Scientist: The target is the beta subunit of translation initiation factor 2 from DPANN archaea, possibly just one domain of it.

Target sequence: MDEYEKFLKRAQDKLPKDRLNKDRFVMPKLSSFIEGNKTVIKNIDDIAKTIRRDANHLIKFMAAELASQGVRSGMIITFIGKFPNSLANKKLEKYVVMFVLCPTCKKPDTTIIKIGRISFIKCEACGAKNPIV

Starting minibinder: GGLSAGDLEALELLRENLIKLERRAREYKDPKMLKKVRELLRLRKKAVKDEKVFKKFIREFRRFMKKLQ

A model of the two together, with the target as the first chain:
Amino acid sequence: MDEYEKFLKRAQDKLPKDRLNKDRFVMPKLSSFIEGNKTVIKNIDDIAKTIRRDANHLIKFMAAELASQGVRSGMIITFIGKFPNSLANKKLEKYVVMFVLCPTCKKPDTTIIKIGRISFIKCEACGAKNPIV
Amino acid sequence: GGLSAGDLEALELLRENLIKLERRAREYKDPKMLKKVRELLRLRKKAVKDEKVFKKFIREFRRFMKKLQ
Repeated sequence: MDEYEKFLKRAQDKLPKDRLNKDRFVMPKLSSFIEGNKTVIKNIDDIAKTIRRDANHLIKFMAAELASQGVRSGMIITFIGKFPNSLANKKLEKYVVMFVLCPTCKKPDTTIIKIGRISFIKCEACGAKNPIV
Repeated sequence: GGLSAGDLEALELLRENLIKLERRAREYKDPKMLKKVRELLRLRKKAVKDEKVFKKFIREFRRFMKKLQ
């Protein structure tokens, strides 16, 4: 968590004056609120569409990062526990950095491909193929 | 071994990625990282012709990459 925050800080420091990647990408933000002992997210499907990823993969990642369980009801995902919107968004940002952004050029124009038994992030912008773990 | 053409292509791509990580480890003067990357490169070379080593390489590579996150 602290290491992830340091990484985000360094990336933010480069964006305002760096002409690489900032003009095309806006980090998605989820909309959440606390209801009792649960955290409700209403826009998870919109986020998945924006980053061109499977919503269930994103939900499972969020559940693991929050050490919780996600229960879907229509368009709403509910996690057990009281998680501030800022914490949920930090976990979403981690997902985007790990699975969506090209590690080589940092652009989000990526797809997941399988070569043999290994999955890769294929960047449509720079053509790099980076392994996924 | 029993590796498919796809598995061999993946091993070549992983070699290219490990070489980039080796360069970064040298640039940042990180000897622990450099040692790990070089160990993975040696294991990858053996994995090209031995499926048991290939499976071991993939497990070790995935474990290594998760620690970078």

Where is the site?

Colleague: It lies mainly on strands and loops near the target's C-terminus. The binder has 69 residues, so any number above 100 belongs to the target. Binder helix 1 covers Ile115, Ile118, Phe120, Lys129 and Pro131, while helix 3 meets Arg117, Ile118, Pro131 and Val133. All structures and binding changes here come from a prediction model and its scoring, with no lab measurement.

Scientist: What does A10V/R62K do?

Colleague: It underperforms badly in silico, with no reliable pose. Ala10 in helix 1 sits against Ile115, Ile118 and Phe120, whereas Arg62 in helix 3 only grazes the target. Branched valine may crowd that hydrophobic patch, though the mutations aren't separated.

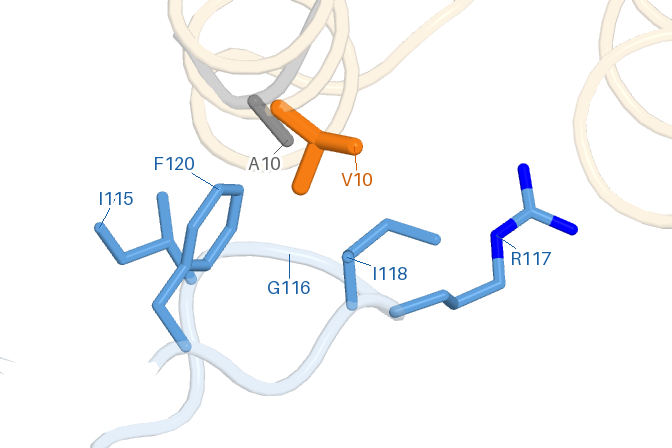
A10V on the earlier pose near Ile115, Ile118 and Phe120, with the old side chain gray, the new one orange and target residues blue. Throughout, dashed lines are the polar contacts of just the one model drawn; the text goes by what most predictions agree on, which may be fewer bonds.

Scientist: And L14A/E51K?

Colleague: A large predicted loss, and the binder finds no convincing placement. Leu14 in helix 1 covers Phe120 and Pro131, and Glu51 in helix 3 forms a salt bridge with Arg117. Alanine offers less surface and lysine could repel the arginine, so either may contribute.

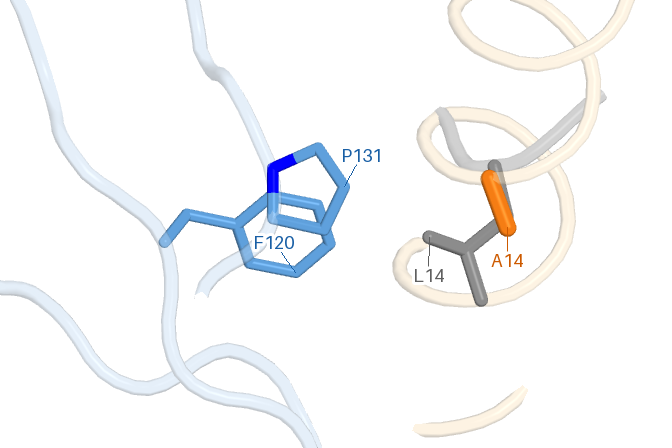
L14A on the earlier pose, beside Phe120 and Pro131.

Scientist: How does N17G/F61M fare?

Colleague: Predicted binding is reduced. Asn17 in helix 1 hydrogen-bonds to the Lys129 backbone and touches Pro131, but glycine holds no lasting contact. In helix 3, Phe61 rests on Pro131, while methionine merely brushes Val133. Both positions let go of the proline.

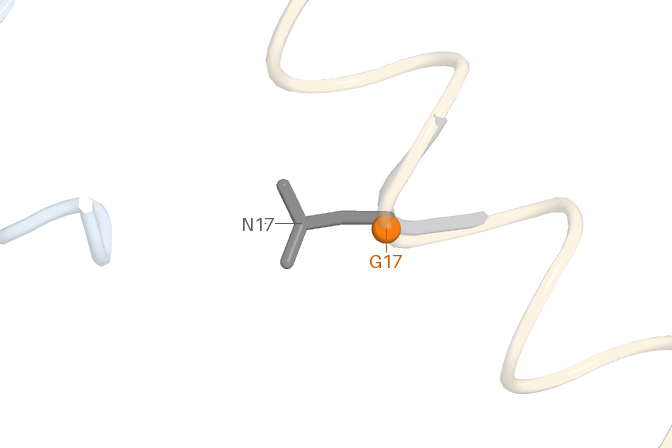
N17G, with the old binder overlaid on the new pose.

Scientist: What about D7T/N17E?

Colleague: It is far inferior by the score, with an uncertain pose. Asp7 in helix 1 holds Arg117 through a salt bridge and a backbone hydrogen bond. Threonine lacks that charge, and glutamate at 17 lacks asparagine's hydrogen-bond donor, so both polar anchors may suffer.

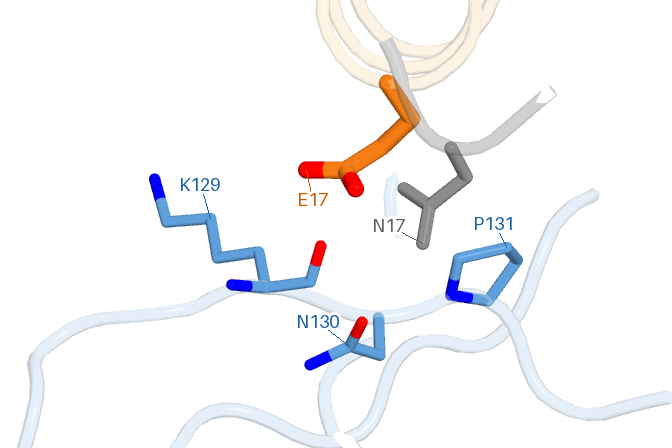
N17E beside Lys129, Asn130 and Pro131.

Scientist: L13F/M65I?

Colleague: It is computed to be strongly unfavorable. Leu13 in helix 1 lies on Phe120 and Lys129, and phenylalanine adds Ile115. Met65 in helix 3 touches Val133, and isoleucine adds Pro103, Asn130 and Pro131. The pose shifts and new polar contacts appear, including a salt bridge from binder Glu16 to Lys129. These extra contacts don't explain the loss.

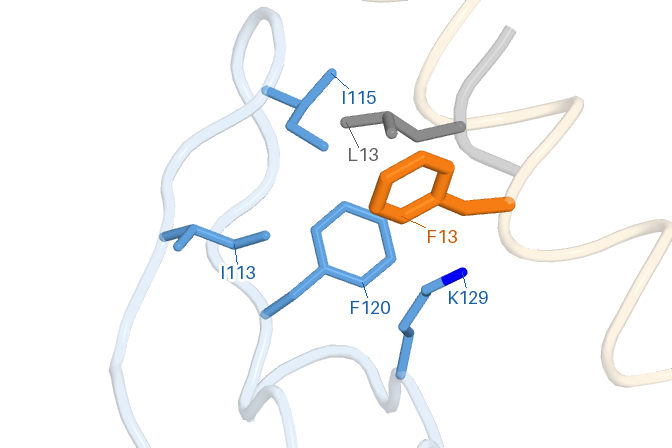
L13F among Ile113, Ile115, Phe120 and Lys129.

Scientist: What happens with D7L/L13M?

Colleague: Predicted binding falls sharply, and no pose is dependable. Leucine cannot reproduce Asp7's salt bridge to Arg117, a plausible cause, although flexible methionine might also fit Phe120 and Lys129 less well.

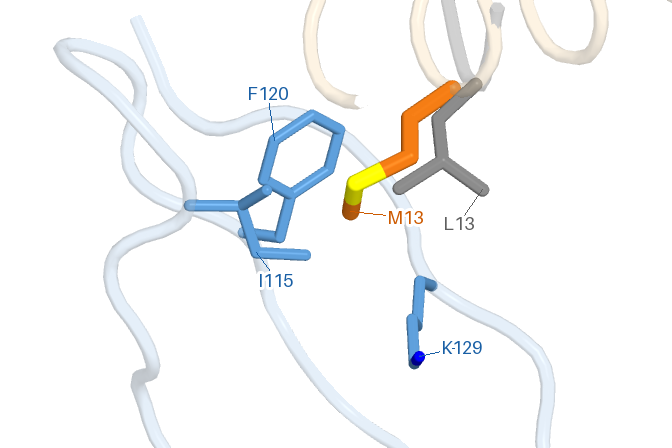
L13M on the earlier pose, near Ile115, Phe120 and Lys129.

Scientist: And L13I/F54W?

Colleague: It outperforms the starting design in silico and becomes the running best, so both mutations carry forward. Ile13 keeps Phe120 and Lys129, and Trp54 in helix 3 lies against Arg117 as phenylalanine does. With the same partners, the gain may reflect a closer fit at either position.

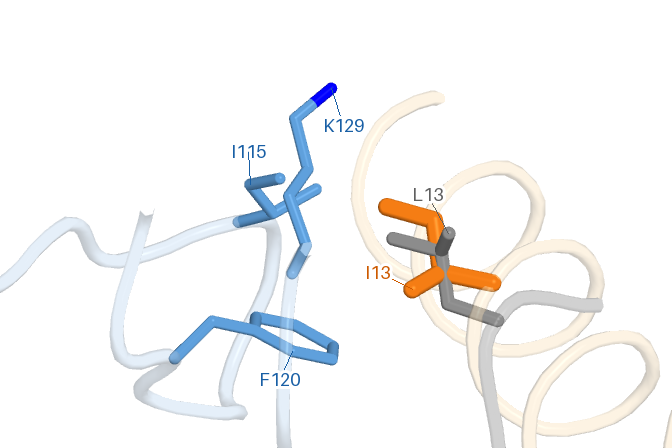
L13I beside Ile115, Phe120 and Lys129.

Scientist: What does F61Y/Q69R do to that design?

Colleague: It brings a predicted loss. Tyr61 still meets Pro131, and the binder's terminal residue trades a glancing contact with Val133 for one with Lys106. Binder Arg62 gains a hydrogen bond to the Ile132 backbone, but Ala10 loses Ile115, Met65 loses Val133, and Lys55 approaches the like-charged Arg117. Those costs may outweigh the new bond.

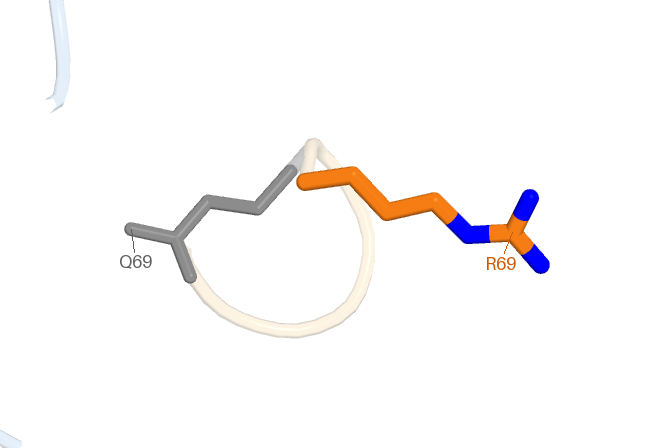
Q69R, with the old binder overlaid on the new pose.

Scientist: How about N17S/I58L?

Colleague: It is inferior by the score. Leucine at 58 in helix 3 keeps isoleucine's contact with Ile118, but Ser17 loses the hydrogen bond to Lys129. Serine is probably too short to reach.

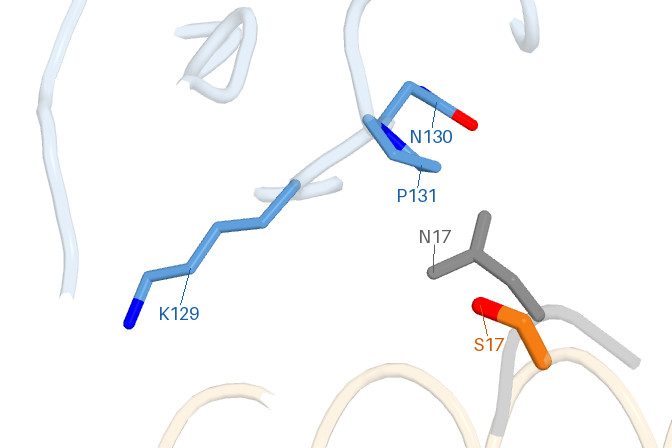
N17S near Lys129, Asn130 and Pro131.

Scientist: A10Y/K66N?

Colleague: A large predicted loss, without a trustworthy pose. Tyrosine puts a bulky ring where alanine's methyl meets Ile115, Ile118 and Phe120, which suggests crowding. Asparagine also shortens the helix 3 side chain that leans on Val133.

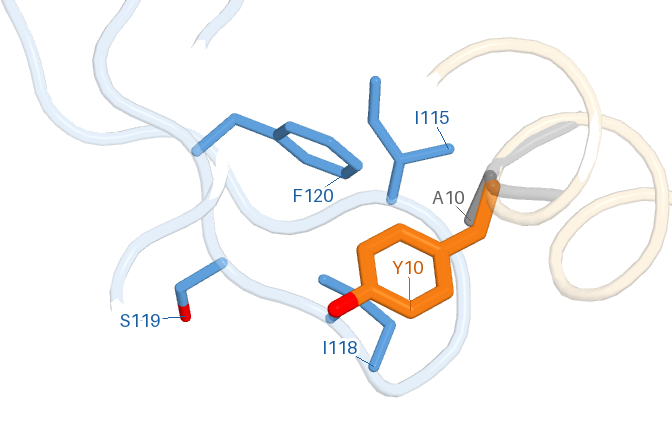
A10Y on the earlier pose, near Ile115, Ile118, Ser119 and Phe120.

Scientist: What about A10I/I13F?

Colleague: It underperforms heavily in silico, and its placement is unresolved. Both original residues face Phe120 from neighboring helical turns, so enlarging them together may push helix 1 off the strands.

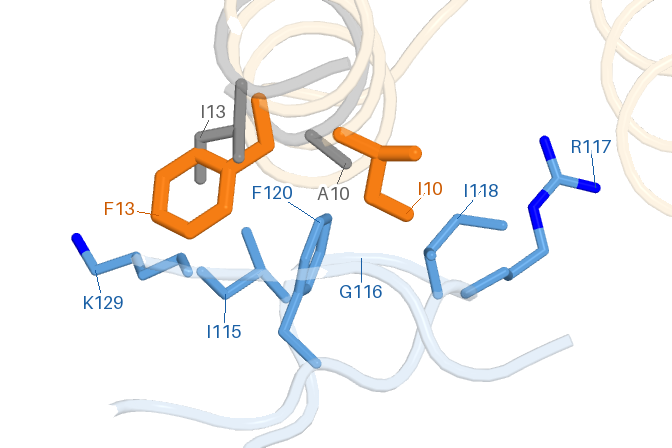
A10I and I13F on the earlier pose, near Ile115, Ile118, Phe120 and Lys129.

Scientist: And E9Q/L14V?

Colleague: Predicted binding is essentially unchanged, so the running best stays. Glutamine at 9 in helix 1 touches Ile115 as glutamate does, suggesting the charge is dispensable. Val14 keeps Phe120 but loses Pro131, which binder Asn17 now touches, perhaps in compensation.

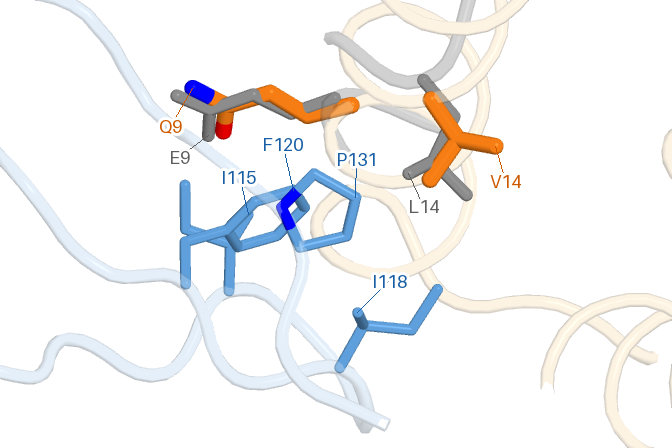
L14V and E9Q with Ile115, Ile118, Phe120 and Pro131.

Scientist: How does A10I/L14Y come out?

Colleague: It is computed to be highly unfavorable, with no settled pose. Both mutations add bulk where Ala10 and Leu14 meet Phe120. Overpacking is plausible, but neither can be blamed alone.

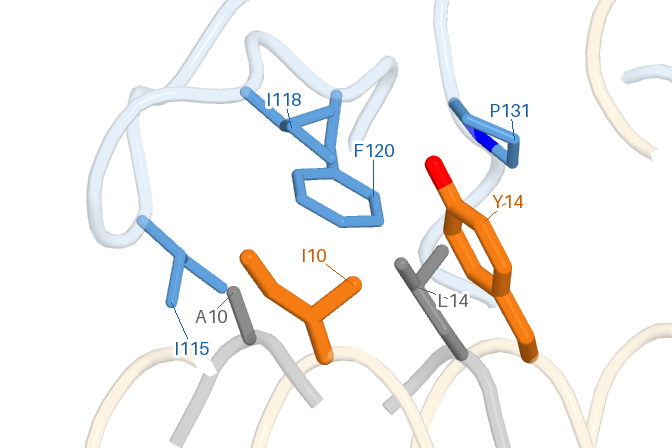
A10I and L14Y near Ile115, Ile118, Phe120 and Pro131.

Scientist: N17H/R62M?

Colleague: Predicted binding is improved, and this variant is the new running best. His17 preserves the hydrogen bond to the Lys129 backbone and lays its ring against Asn130 and Pro131. Met62 settles on Val133, where arginine only skims it, and removes a positive charge near Arg117. Either could help, even though Ala10 loses Ile115 and binder Lys55 nears Arg117.

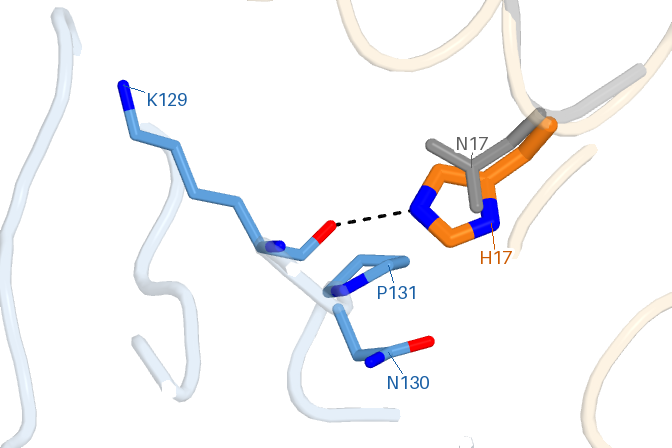
N17H beside Lys129, Asn130 and Pro131, with the old binder overlaid on the new pose.

Scientist: What does A10S/I13K do?

Colleague: It is much inferior by the score and yields no credible pose. Serine brings a hydroxyl to Ile118 and Phe120, and lysine replaces hydrophobic Ile13 with a positive charge beside Lys129. This patch probably tolerates such polarity poorly.

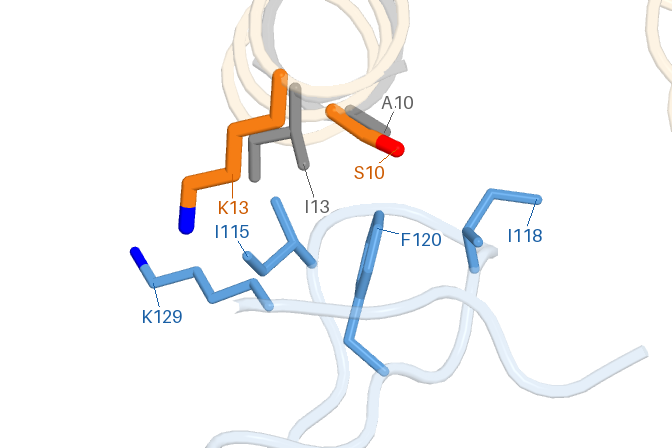
I13K and A10S on the earlier pose, near Ile115, Ile118, Phe120 and Lys129.

Scientist: And I13L/H17F?

Colleague: It underperforms in silico. Leu13 keeps isoleucine's partners, but Phe17 retains only Pro131, losing Asn130 and the Lys129 hydrogen bond. The pose shifts, with binder Ala10 regaining Ile115 and Trp54 leaving Ile118. A ring alone seems a poor substitute for histidine, though the reversal at 13 may also count.

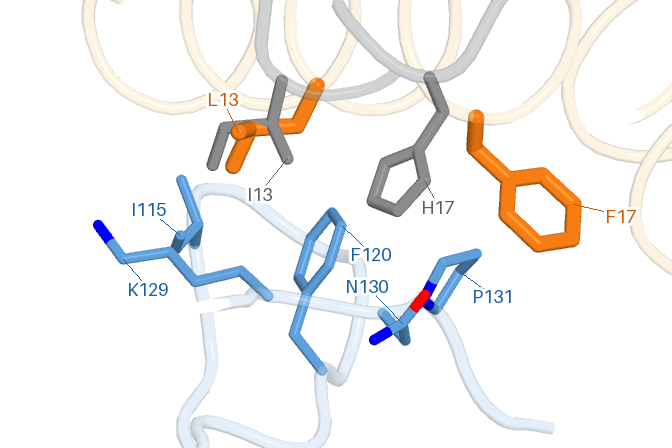
I13L and H17F with Ile115, Phe120, Lys129, Asn130 and Pro131.

Scientist: What about Y28E/W54F?

Colleague: It is about level by the score and isn't carried forward. Tyr28 in helix 1 barely reaches target Asp2 and Tyr4, while glutamate forms a salt bridge with target Lys6 but sits near target Glu3. Phe54 keeps Arg117 and loses tryptophan's contact with Ile118. Tryptophan may be dispensable, or the mutations may offset each other.

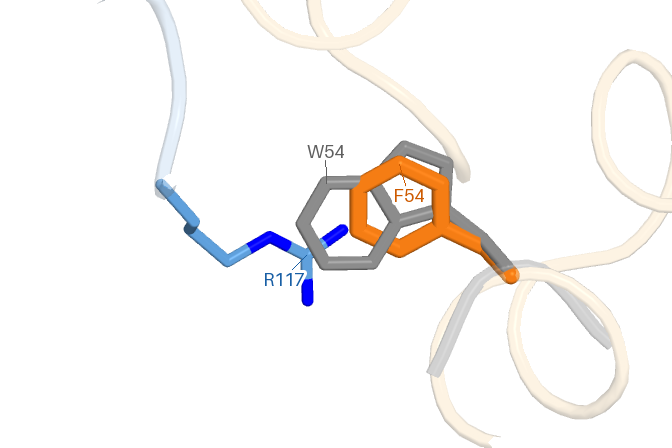
W54F beside Arg117, with the old binder overlaid on the new pose.

Scientist: I13Q/K66R?

Colleague: That is a predicted loss. Arg66 touches Val133 as lysine does, while Gln13 keeps Phe120 but drops Lys129. A polar amide likely suits this surface less well than isoleucine.

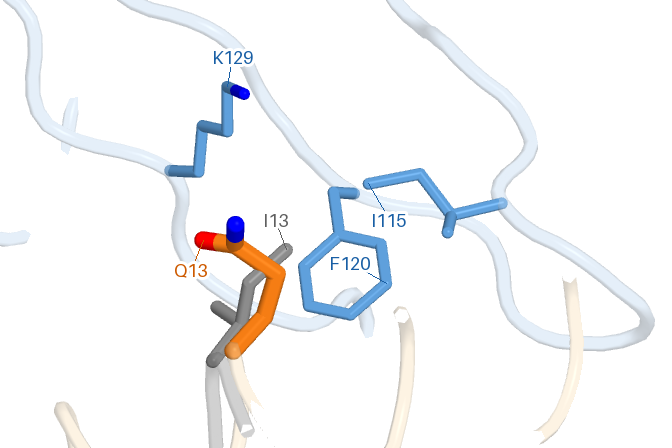
I13Q near Ile115, Phe120 and Lys129.

Scientist: Which design is best overall?

Colleague: The one carrying L13I/N17H/F54W/R62M, which far outperforms the start in silico and has a confidently predicted interface.

Its sequence: GGLSAGDLEALEILREHLIKLERRAREYKDPKMLKKVRELLRLRKKAVKDEKVWKKFIREFMRFMKKLQ

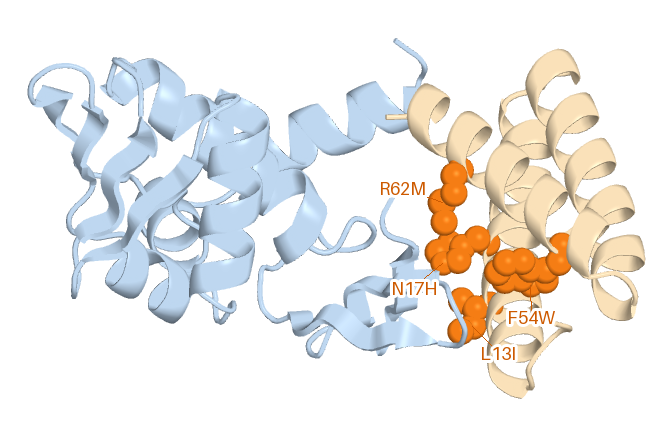
The final complex, with the target pale blue, the binder pale orange and side chains that differ from the start as orange spheres.

Scientist: So what does this target want from a binder?

Colleague: Mutations come in pairs, so single-position preferences are inferences. On binder helix 1, the predictions favor tiny Ala10 against Ile118 and Phe120, backed by medium aliphatic residues at 13 and 14. Position 17 appears to need a side chain that reaches and hydrogen-bonds to the Lys129 backbone, with histidine also covering Asn130 and Pro131.

Around Arg117, they favor acidic Asp7 and Glu51 and an aromatic residue at 54. The rest of helix 3 supplies nonpolar surface, with Ile58 on Ile118, Phe61 on Pro131, and Met62, Met65 and the Lys66 side chain on Val133. They argue against enlarging position 10, putting aromatic or polar residues at 13, straying far from leucine's size at 14, losing the hydrogen bond at 17, or removing the acids beside Arg117.